The target was a DUF262 domain-containing protein from Bacteroidales, possibly one domain of a larger chain. Its site combined helices and loops, with hydrophobic side chains lying among charged ones.

Target sequence: MEEKDFNNLDGQEIEQEDTSSGVLITQPFSPNDIKLSNPPMNLGDLIDMIQYDWIDFHTEYQRNEDLWSPGKQSRLIESAMLGLRLPAFYFEEVTRRHWKIIDGLQRCCAIRNFCVNESLELCELEFLDFNGKKFSDLPFDLKRDIRMLPVTVNLLNSGVPDKVKYILFKRLNTGGMELKPQEIRNAVFQGKAIELVKELAVNSAFLKATGHKIPTKRMQDQDFVTRFMAFYLLGYENYEPDLDNFMNTCLEMINHGKISEEDINHMKKDFTRGMELAYEIFGNDAFRKRESVTDNRRPINKAYFEVIAVTLAKVDENDSVLILAHKELFRTNLIAEMNRNRSYNYSFSGGTGQPDNVKRRFSRFAEILRKSINNETI

Starting minibinder, 69 residues: MSKYFSQRSNKYSEKFLKRLLKMQKEDPEALRKFFNRYLGGDDDDDDDDPSDEEYREFKSSLRSYAQQR

In silico complex, binder last:
């Protein structure tokens, strides 16, 4: 598997998108107004908390434990021995004795494995002659220096609203944390909403309709699903910029019980039907822009997925039969509109978060569908 | 406060500082490799290699830390 990574074309499978709204939007509060708690801590304090199981390694915020090699773990410990500052840790304080790791899982694993469990023997050190040693084997004064190392801890206290947490994590990305928006949503909007996103992302009809071409890396598949959910549940007519805020509002509403279970169940059934219908109409060409019948296959376009998936999910069964009866005309009409209407075409690529572009792509696609069902050429 | 260096000192950190300063003067490529390996990147297997700006910031921090000694 790993030796074949040079054949991985994931970055080539999804068309680039400019999601800007094109409007200067003042957020309700500045990112600088979001206050983190920064308790003064040394590495010894963190070691103690790990030893007492106050640090939660099994959270939805994080990838798998223990992904680092022993050598990489050892170099983190060597950094501590040399007096280098470790990258900042981010936790959510659920209670005083329950901190969920937001960022720093592998660093916490290395600290646990060396300083608490002593399962790690140092190896591949470049500067210090301690290869083969466990924590208890170190000279007393070095053990003390490790424990006295200052660490930067950013602590999100309980009660901070999820949308505020999202803004904070987005700010931290510009500071070098580099999470993708959906990775931030996964960490921040934990609950029913994220469980639903994960459920739909592995839906067999979705995987088939997309030809298994949407990568799971960096939660790209879940990003597509979240975008579907927001436009399906809230409606494009109610779109308020920007796209992140619109998607986050949807997740928040689900988590706070503002979307009925009946509506959620309808959406799940409609998602499956819509994906099946998309595959029957387009086959492996679904969700890809086409301007002529001779075009080479393009990458999947996320905004086009959004429009097709939501529109087809909301078509009733009678209209589904009509769409299939006219599927060749429908495909021909879609190509013609993409070719002849530059503002429609652009609405899938640039400024896709502009309200006019959102309205344009949905309303034009719906009109093409209506005409096609009625056996009309656009 | 330095983003990269603790204010605490021991015999290992002092010997290490001298080694970094020697790299900076005599072998800048080795210093860049050290930075990339120990201070660059995150917990993940992503391709967020440190930028030239980050490395420049590190070199400035190294000079400041050395002057405090």
């Amino acid at each position: 598997m790993e030796e074949k990574d040079f054949n991985n074309l994931d970055g080539q499978e999804i068309e680039q998108e400019d999601t800007s709204s094109g409007v200067l939007i003042t957020q309700p509060f500045s990112p600088n107004d979001i206050k983190l708690s920064n308790p003064p801590m040394n590495l010894g304090d963190l070691i103690d908390m790990i030893q007492y199981d106050w640090i939660d390694f099994h959270t939805e915020y994080q990838r798998n434990e223990d992904l680092w090699s022993p050598g990489k773990q050892s170099r983190l410990i060597e950094s501590a021995m040399l007096g280098l500052r470790l990258p900042a840790f981010y936790f959510e304080e659920v209670t005083r004795r329950h901190w969920k790791i937001i960022d720093g899982l592998q660093r916490c694993c290395a600290i646990r494995n060396f300083c608490v469990n002593e399962s790690l023997e140092l190896c591949e050190l470049e500067f210090l002659d301690f290869n083969g040693k466990k924590f208890s084997d170190l000279p007393f004064d070095l053990k003390r220096d490790i424990r006295m190392l200052p660490v930067t801890v950013n602590l999100l206290n309980s009660g901070v609203p999820d949308k505020v947490k999202y803004i904070l994590f987005k700010r931290l990305n510009t500071g070098g944390m580099e999470l993708k928006p959906q990775e931030i949503r996964n960490a921040v909007f934990q609950g029913k909403a994220i469980e639903l996103v994960k459920e739909l992302a592995v839906n067999s009809a979705f995987l088939k309709a997309t030809g298994h071409k949407i990568p799971t890396k960096r939660m790209q598949d879940q990003d597509f699903v979240t975008r579907f959910m927001a436009f399906y549940l809230l409606g494009y007519e109610n779109y308020e910029p920007d796209l992140d805020n619109f998607m986050n509002t949807c997740l928040e509403m689900i988590n706070h019980g503002k979307i009925s279970e009946e509506d959620i169940n309808h959406m799940k059934k409609d998602f499956t039907r819509g994906m099946e219908l998309a595959y029957e109409i387009f086959g492996n060409d679904a969700f890809r822009k086409r301007e002529s019948v001779t075009d080479n296959r393009r990458p999947i376009n996320k905004a086009y997925f959004e429009v097709i998936a939501v529109t087809l999910a909301k078509v009733d069964e009678n209209d589904s039969v009509l769409i299939l009866a006219h599927k060749e005309l429908f495909r021909t009409n879609l190509i013609a509109e993409m070719n002849r209407n530059r503002s429609y075409n652009y609405s899938f690529s640039g400024g896709t978060g502009q309200p006019d572009n959102v309205k344009r792509r949905f309303s034009r696609f719906a009109e093409i569908l209506r005409k096609s069902i009625n056996n009309e050429t656009i | 406060m330095s983003k990269y260096f603790s204010q605490r000192s021991n015999k290992y950190s002092e010997k290490f500082l001298k080694r970094l300063l020697k790299m900076q003067k005599e072998d800048p490529e080795a210093l860049r490799k050290f930075f990339n390996r120990y201070l660059g990147g995150d917990d993940d297997d992503d391709d967020d290699d440190p930028s030239d700006e980050e490395y420049r910031e590190f070199k400035s921090s190294l000079r400041s830390y050395a002057q405090q000694r």

Each round mutated the best design so far, called the baseline. All structures and binding outcomes were computational predictions rather than measurements.

## Round 1: R8D and Y38T

The pair R8D and Y38T was predicted to weaken binding greatly. Binder Arg8 had rested against target Met148, while Tyr38, in the binder's second helix, had hydrogen-bonded to target Glu78 and packed against Arg75, Glu126 and Phe127. The mutant could not be placed reliably, leaving its contacts unknown.

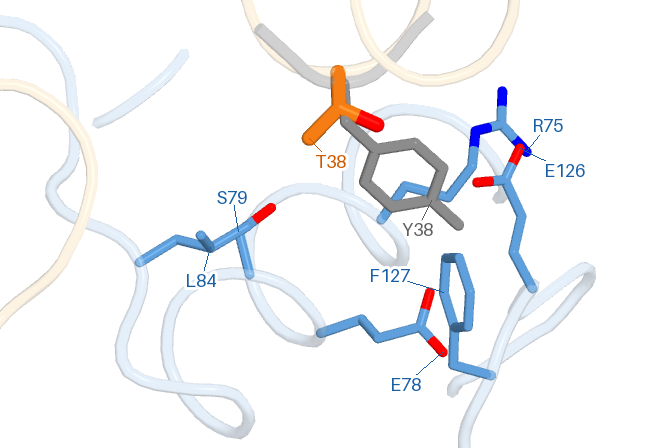
Y38T beside target Arg75, Glu78, Glu126 and Phe127, with the old side chain gray, the new one orange and target residues blue. In every panel, a dashed line is a polar contact in that particular model; the discussion ignores those that don't recur across predictions.

## Round 2: K3I, F5L and D43Q

Computed binding went down with the loop mutations K3I, F5L and D43Q. Binder Phe5 had packed against target Leu84, which the smaller leucine only grazed, suggesting a loss of hydrophobic cover. Binder position 3 stayed peripheral, while Gln43 replaced a likely repulsion from target Asp103 with a backbone hydrogen bond to Lys72.

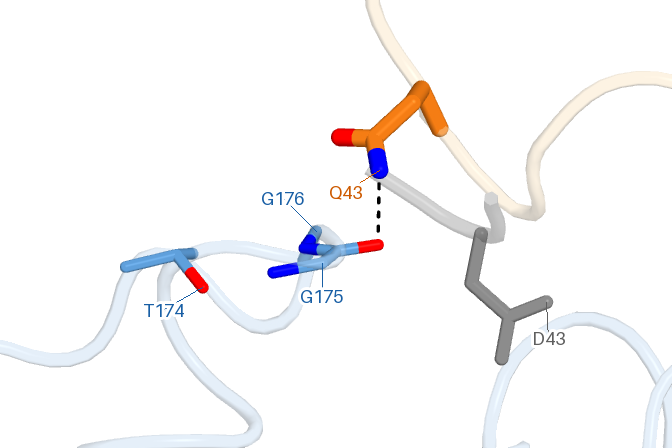
D43Q near target Thr174, Gly175 and Gly176, with the old binder laid onto the new pose.

## Round 3: S13V and L39F

Together, S13V and L39F were predicted to strengthen binding, and both entered the baseline. In the binder's first helix, Val13 packed against target Leu82, which serine had scarcely reached. Binder Phe39 kept leucine's contact with target Leu84. Better coverage of these nonpolar residues plausibly helped, although neither mutation was tested alone.

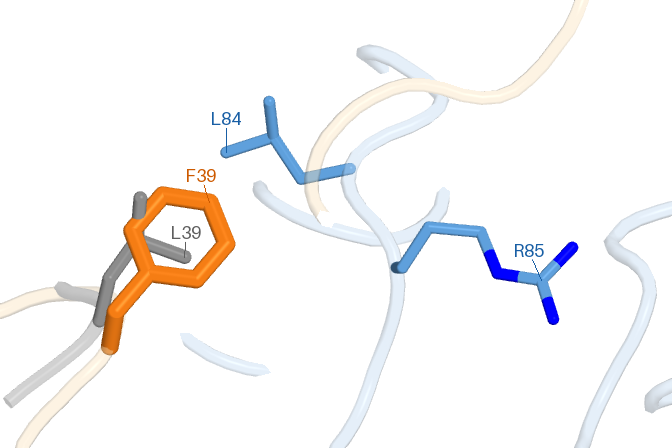
L39F beside target Leu84 and Arg85.

## Round 4: K3R, Y38F and G41K

The predicted effect of K3R, Y38F and G41K was strongly negative. Lacking tyrosine's hydroxyl, binder Phe38 lost the hydrogen bond to target Glu78, perhaps leaving that carboxylate without a partner. It also lost its packing against target Arg75. Binder Arg3 remained marginal, and Lys41 found no lasting contact.

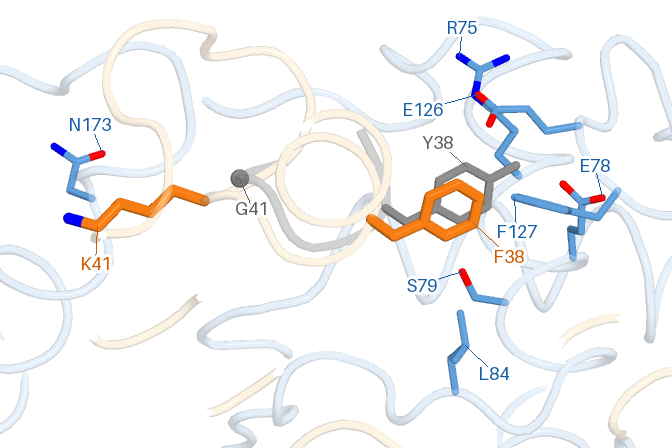
Y38F and G41K with target Arg75, Glu78, Glu126, Phe127 and Asn173.

## Round 5: N10G, Y12F and F34H

Combining N10G, Y12F and F34H was predicted to be highly deleterious. Glycine removed the hydrogen bond from binder Asn10 to target Asp145, and binder His34 set a more polar ring against target Phe127. Either could have been costly. Binder Phe12 preserved tyrosine's packing against target Leu128, Phe130 and Leu142.

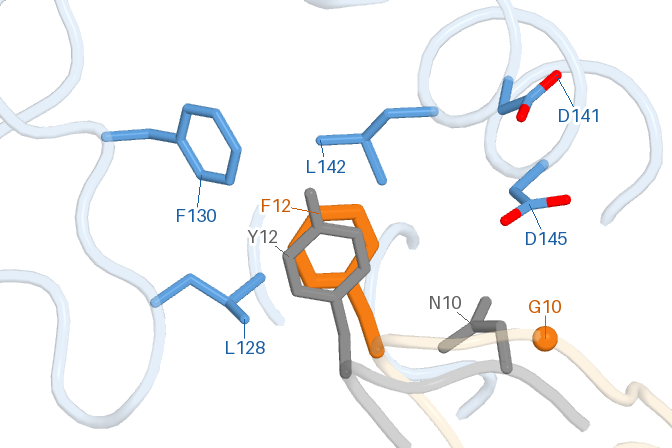
Y12F and N10G with target Leu128, Phe130, Leu142 and Asp145.

## Round 6: S6Q, F16I and Y38K

With S6Q, F16I and Y38K, computed binding went down sharply. Binder Gln6 kept the main-chain hydrogen bond to target Gly83 but lost the one made by serine's hydroxyl, and binder Ile16 lost phenylalanine's contact with target Leu84. Binder Lys38 formed a salt bridge with target Glu126 and hydrogen bonds to Ser79 and the Arg75 backbone, but did not engage Glu78.

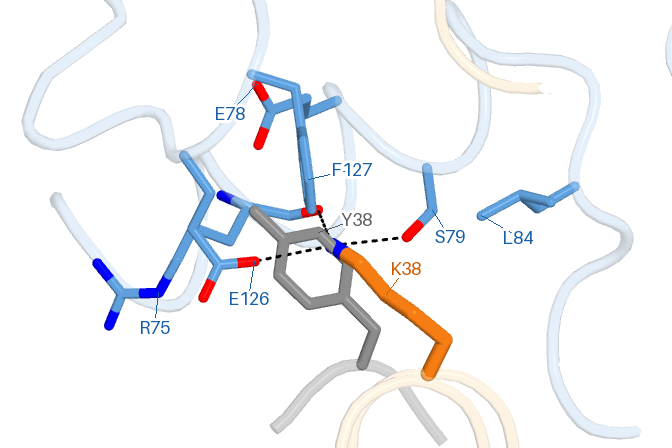
Y38K among target Arg75, Glu78, Ser79 and Glu126.

## Round 7: K3R, Y38R and D43F

The set K3R, Y38R and D43F was predicted to be beneficial and was carried forward. Binder Arg38 formed salt bridges with both target Glu78 and Glu126, plus hydrogen bonds to Ser79 and the Arg75 backbone. Its broad guanidinium group probably joined more partners than tyrosine or lysine could. Binder Arg3 stayed peripheral, while Phe43 gave up a backbone hydrogen bond to target Lys72 and merely brushed target Leu67.

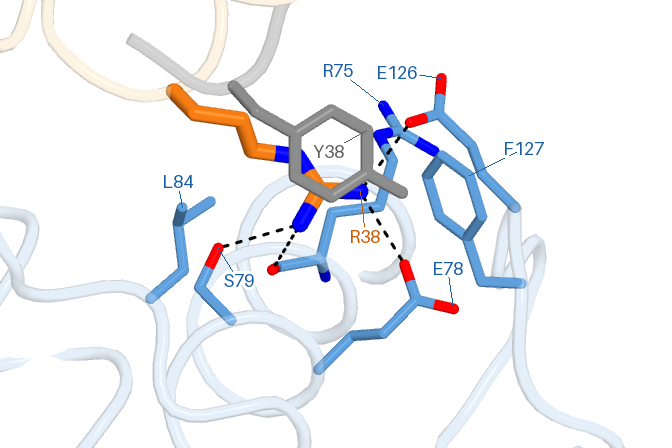
Y38R among target Arg75, Glu78, Ser79 and Glu126.

## Round 8: Y4F, Q7G and R8P

Computed binding went up with Y4F, Q7G and R8P, which joined the baseline. In the binder's N-terminal loop, Gly7 gained a main-chain hydrogen bond to target Gly83, and Phe4 kept the one to target Arg85. Binder Pro8 gave up arginine's hydrogen bonds to the target backbone and packed against Asp145 and Met148. Flexible glycine beside rigid proline may have suited the loop's path. The pose also shifted, bringing binder Phe43 against target Trp68 and Lys72.

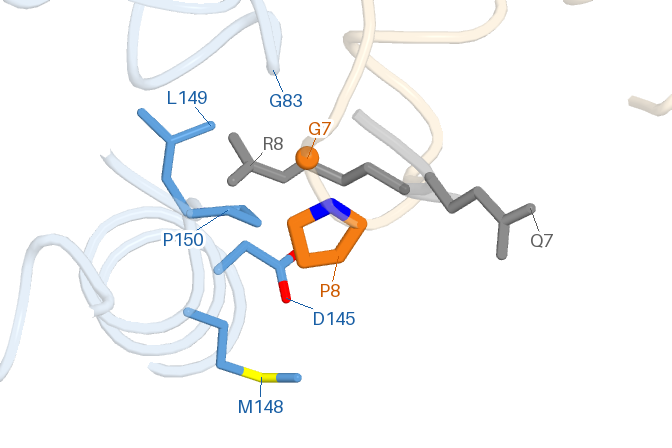
R8P and Q7G near target Gly83, Asp145 and Met148, with the old binder laid onto the new pose.

## Round 9: V13R, F39Q and D45S

The mutations V13R, F39Q and D45S were predicted to weaken binding. In a shifted pose, binder Arg13 and Gln39 hydrogen-bonded to the target backbone at Met81 and Arg85, respectively. These gains apparently did not repay the loss of packing between binder Phe39 and target Leu84, and of the salt bridge between binder Asp45 and target Lys217.

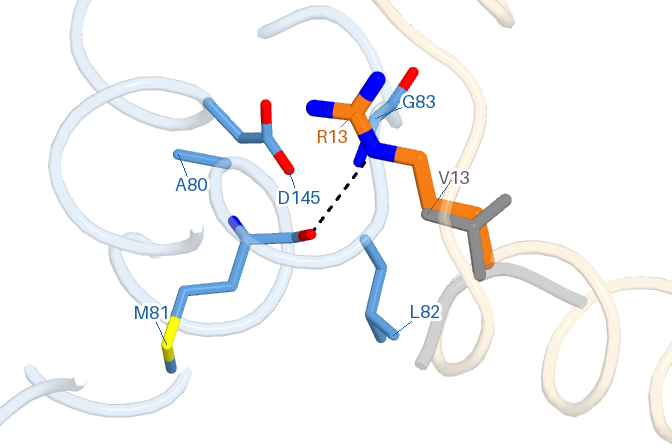
V13R beside target Met81, Leu82 and Gly83.

## Round 10: R3Y, M23K and D44N

For R3Y, M23K and D44N, the predicted effect was markedly negative. Binder Asp44 had formed a salt bridge with target Arg75, whereas neutral Asn44 lay against target Pro87 in an altered pose. Binder Tyr3 and Lys23 packed against target Arg85 and Phe127, respectively, but binder Phe16 and Arg38 left target Leu84. Lost charge pairing and lost packing may both have mattered.

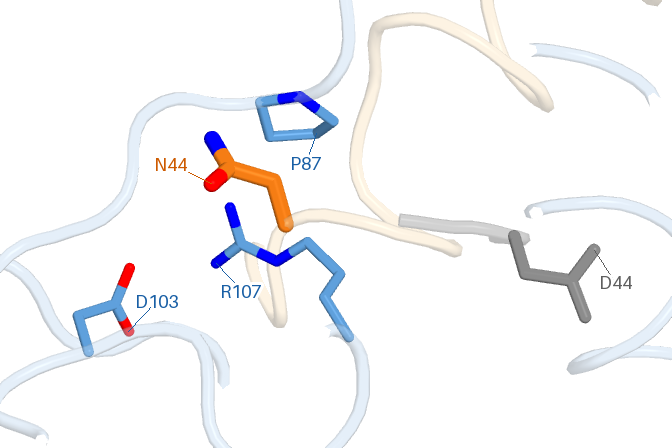
D44N near target Pro87, Asp103 and Arg107, with the old binder laid onto the new pose.

## Round 11: R38F and D42E

Introducing R38F and D42E was predicted to weaken binding severely. Binder Phe38 lay against target Ser79 and Leu84 but could make none of arginine's salt bridges or side-chain hydrogen bonds. A new salt bridge from binder Glu42 to target Arg75 seemingly fell short of compensating.

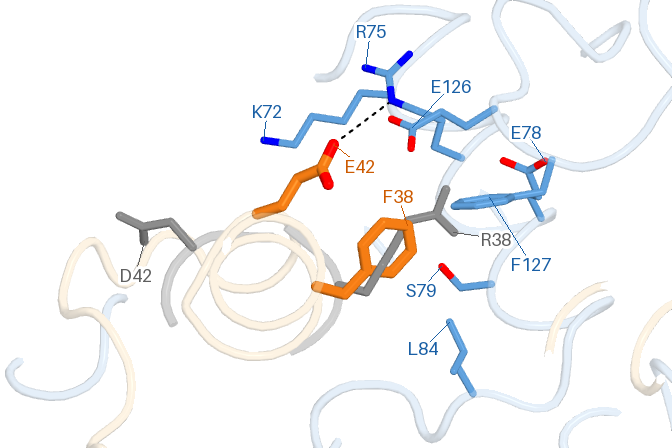
R38F and D42E with target Lys72, Arg75, Glu78, Ser79 and Glu126.

## Round 12: D48N and P50S

The loop mutations D48N and P50S were predicted to be neutral, and the baseline stood. Binder Asp48 had only skimmed target Lys217, and neither Pro50 nor the replacements held a steady contact, consistent with positions outside the main interface.

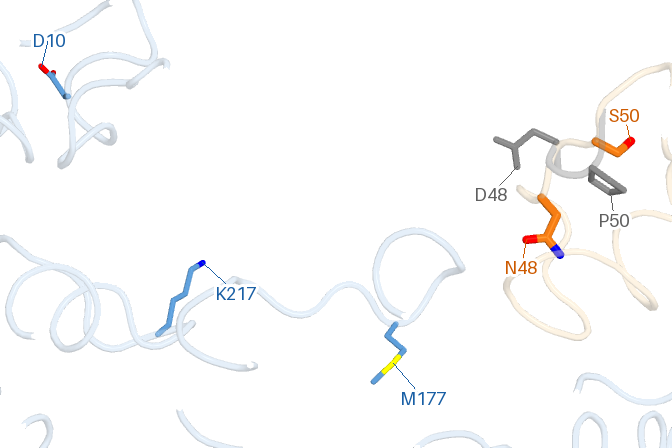
D48N and P50S with target Asp10, Met177 and Lys217.

## Round 13: F4I and F39Y

Pairing F4I with F39Y was predicted to be deleterious. Binder Ile4 retained the main-chain hydrogen bond to target Arg85. Binder Tyr39 left target Leu84 to pack against Pro87 and hydrogen-bond to the Arg85 backbone. As with glutamine there, a polar contact seemed a poor exchange for covering the leucine.

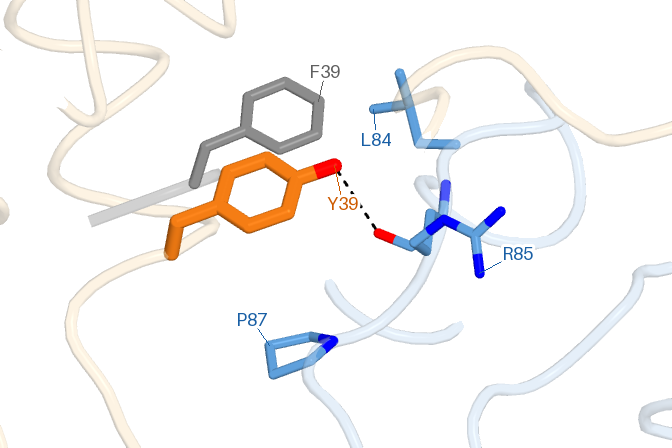
F39Y beside target Leu84, Arg85 and Pro87.

## What the target preferred

The best design came from round 8 and was predicted to bind far more strongly than the start. It carried K3R, Y4F, Q7G, R8P, S13V, Y38R, L39F and D43F.

Final sequence: MSRFFSGPSNKYVEKFLKRLLKMQKEDPEALRKFFNRRFGGDFDDDDDDPSDEEYREFKSSLRSYAQQR

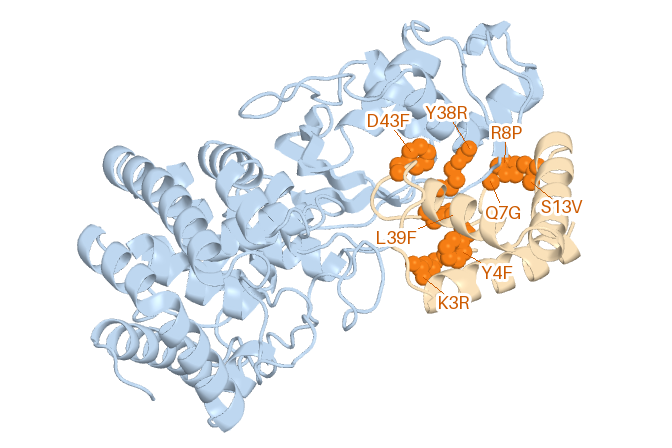
The final complex, with the target pale blue, the binder pale orange and side chains that differ from the start as orange spheres.

Because mutations came in groups, individual preferences remained inferences. The predictions favored hydrophobic cover for target Leu82, Leu84 and Phe127, supplied by binder Phe5, Val13, Phe16, Phe34 and Phe39. They also favored a binder loop with Ser6, Gly7 and Pro8 running past target Gly83, and Asn10 hydrogen-bonding to target Asp145. At binder position 38, the preferred side chain was arginine, reaching both target Glu78 and Glu126. Farther along, aromatic Phe43 and acidic Asp44 and Asp45 of the binder complemented target Trp68, Arg75 and Lys217, respectively.

The changes to avoid, by these predictions, were those that abandoned target Glu78, put polar groups at binder position 39, shrank the binder's rings over target Leu84, or neutralized its salt-bridging aspartates.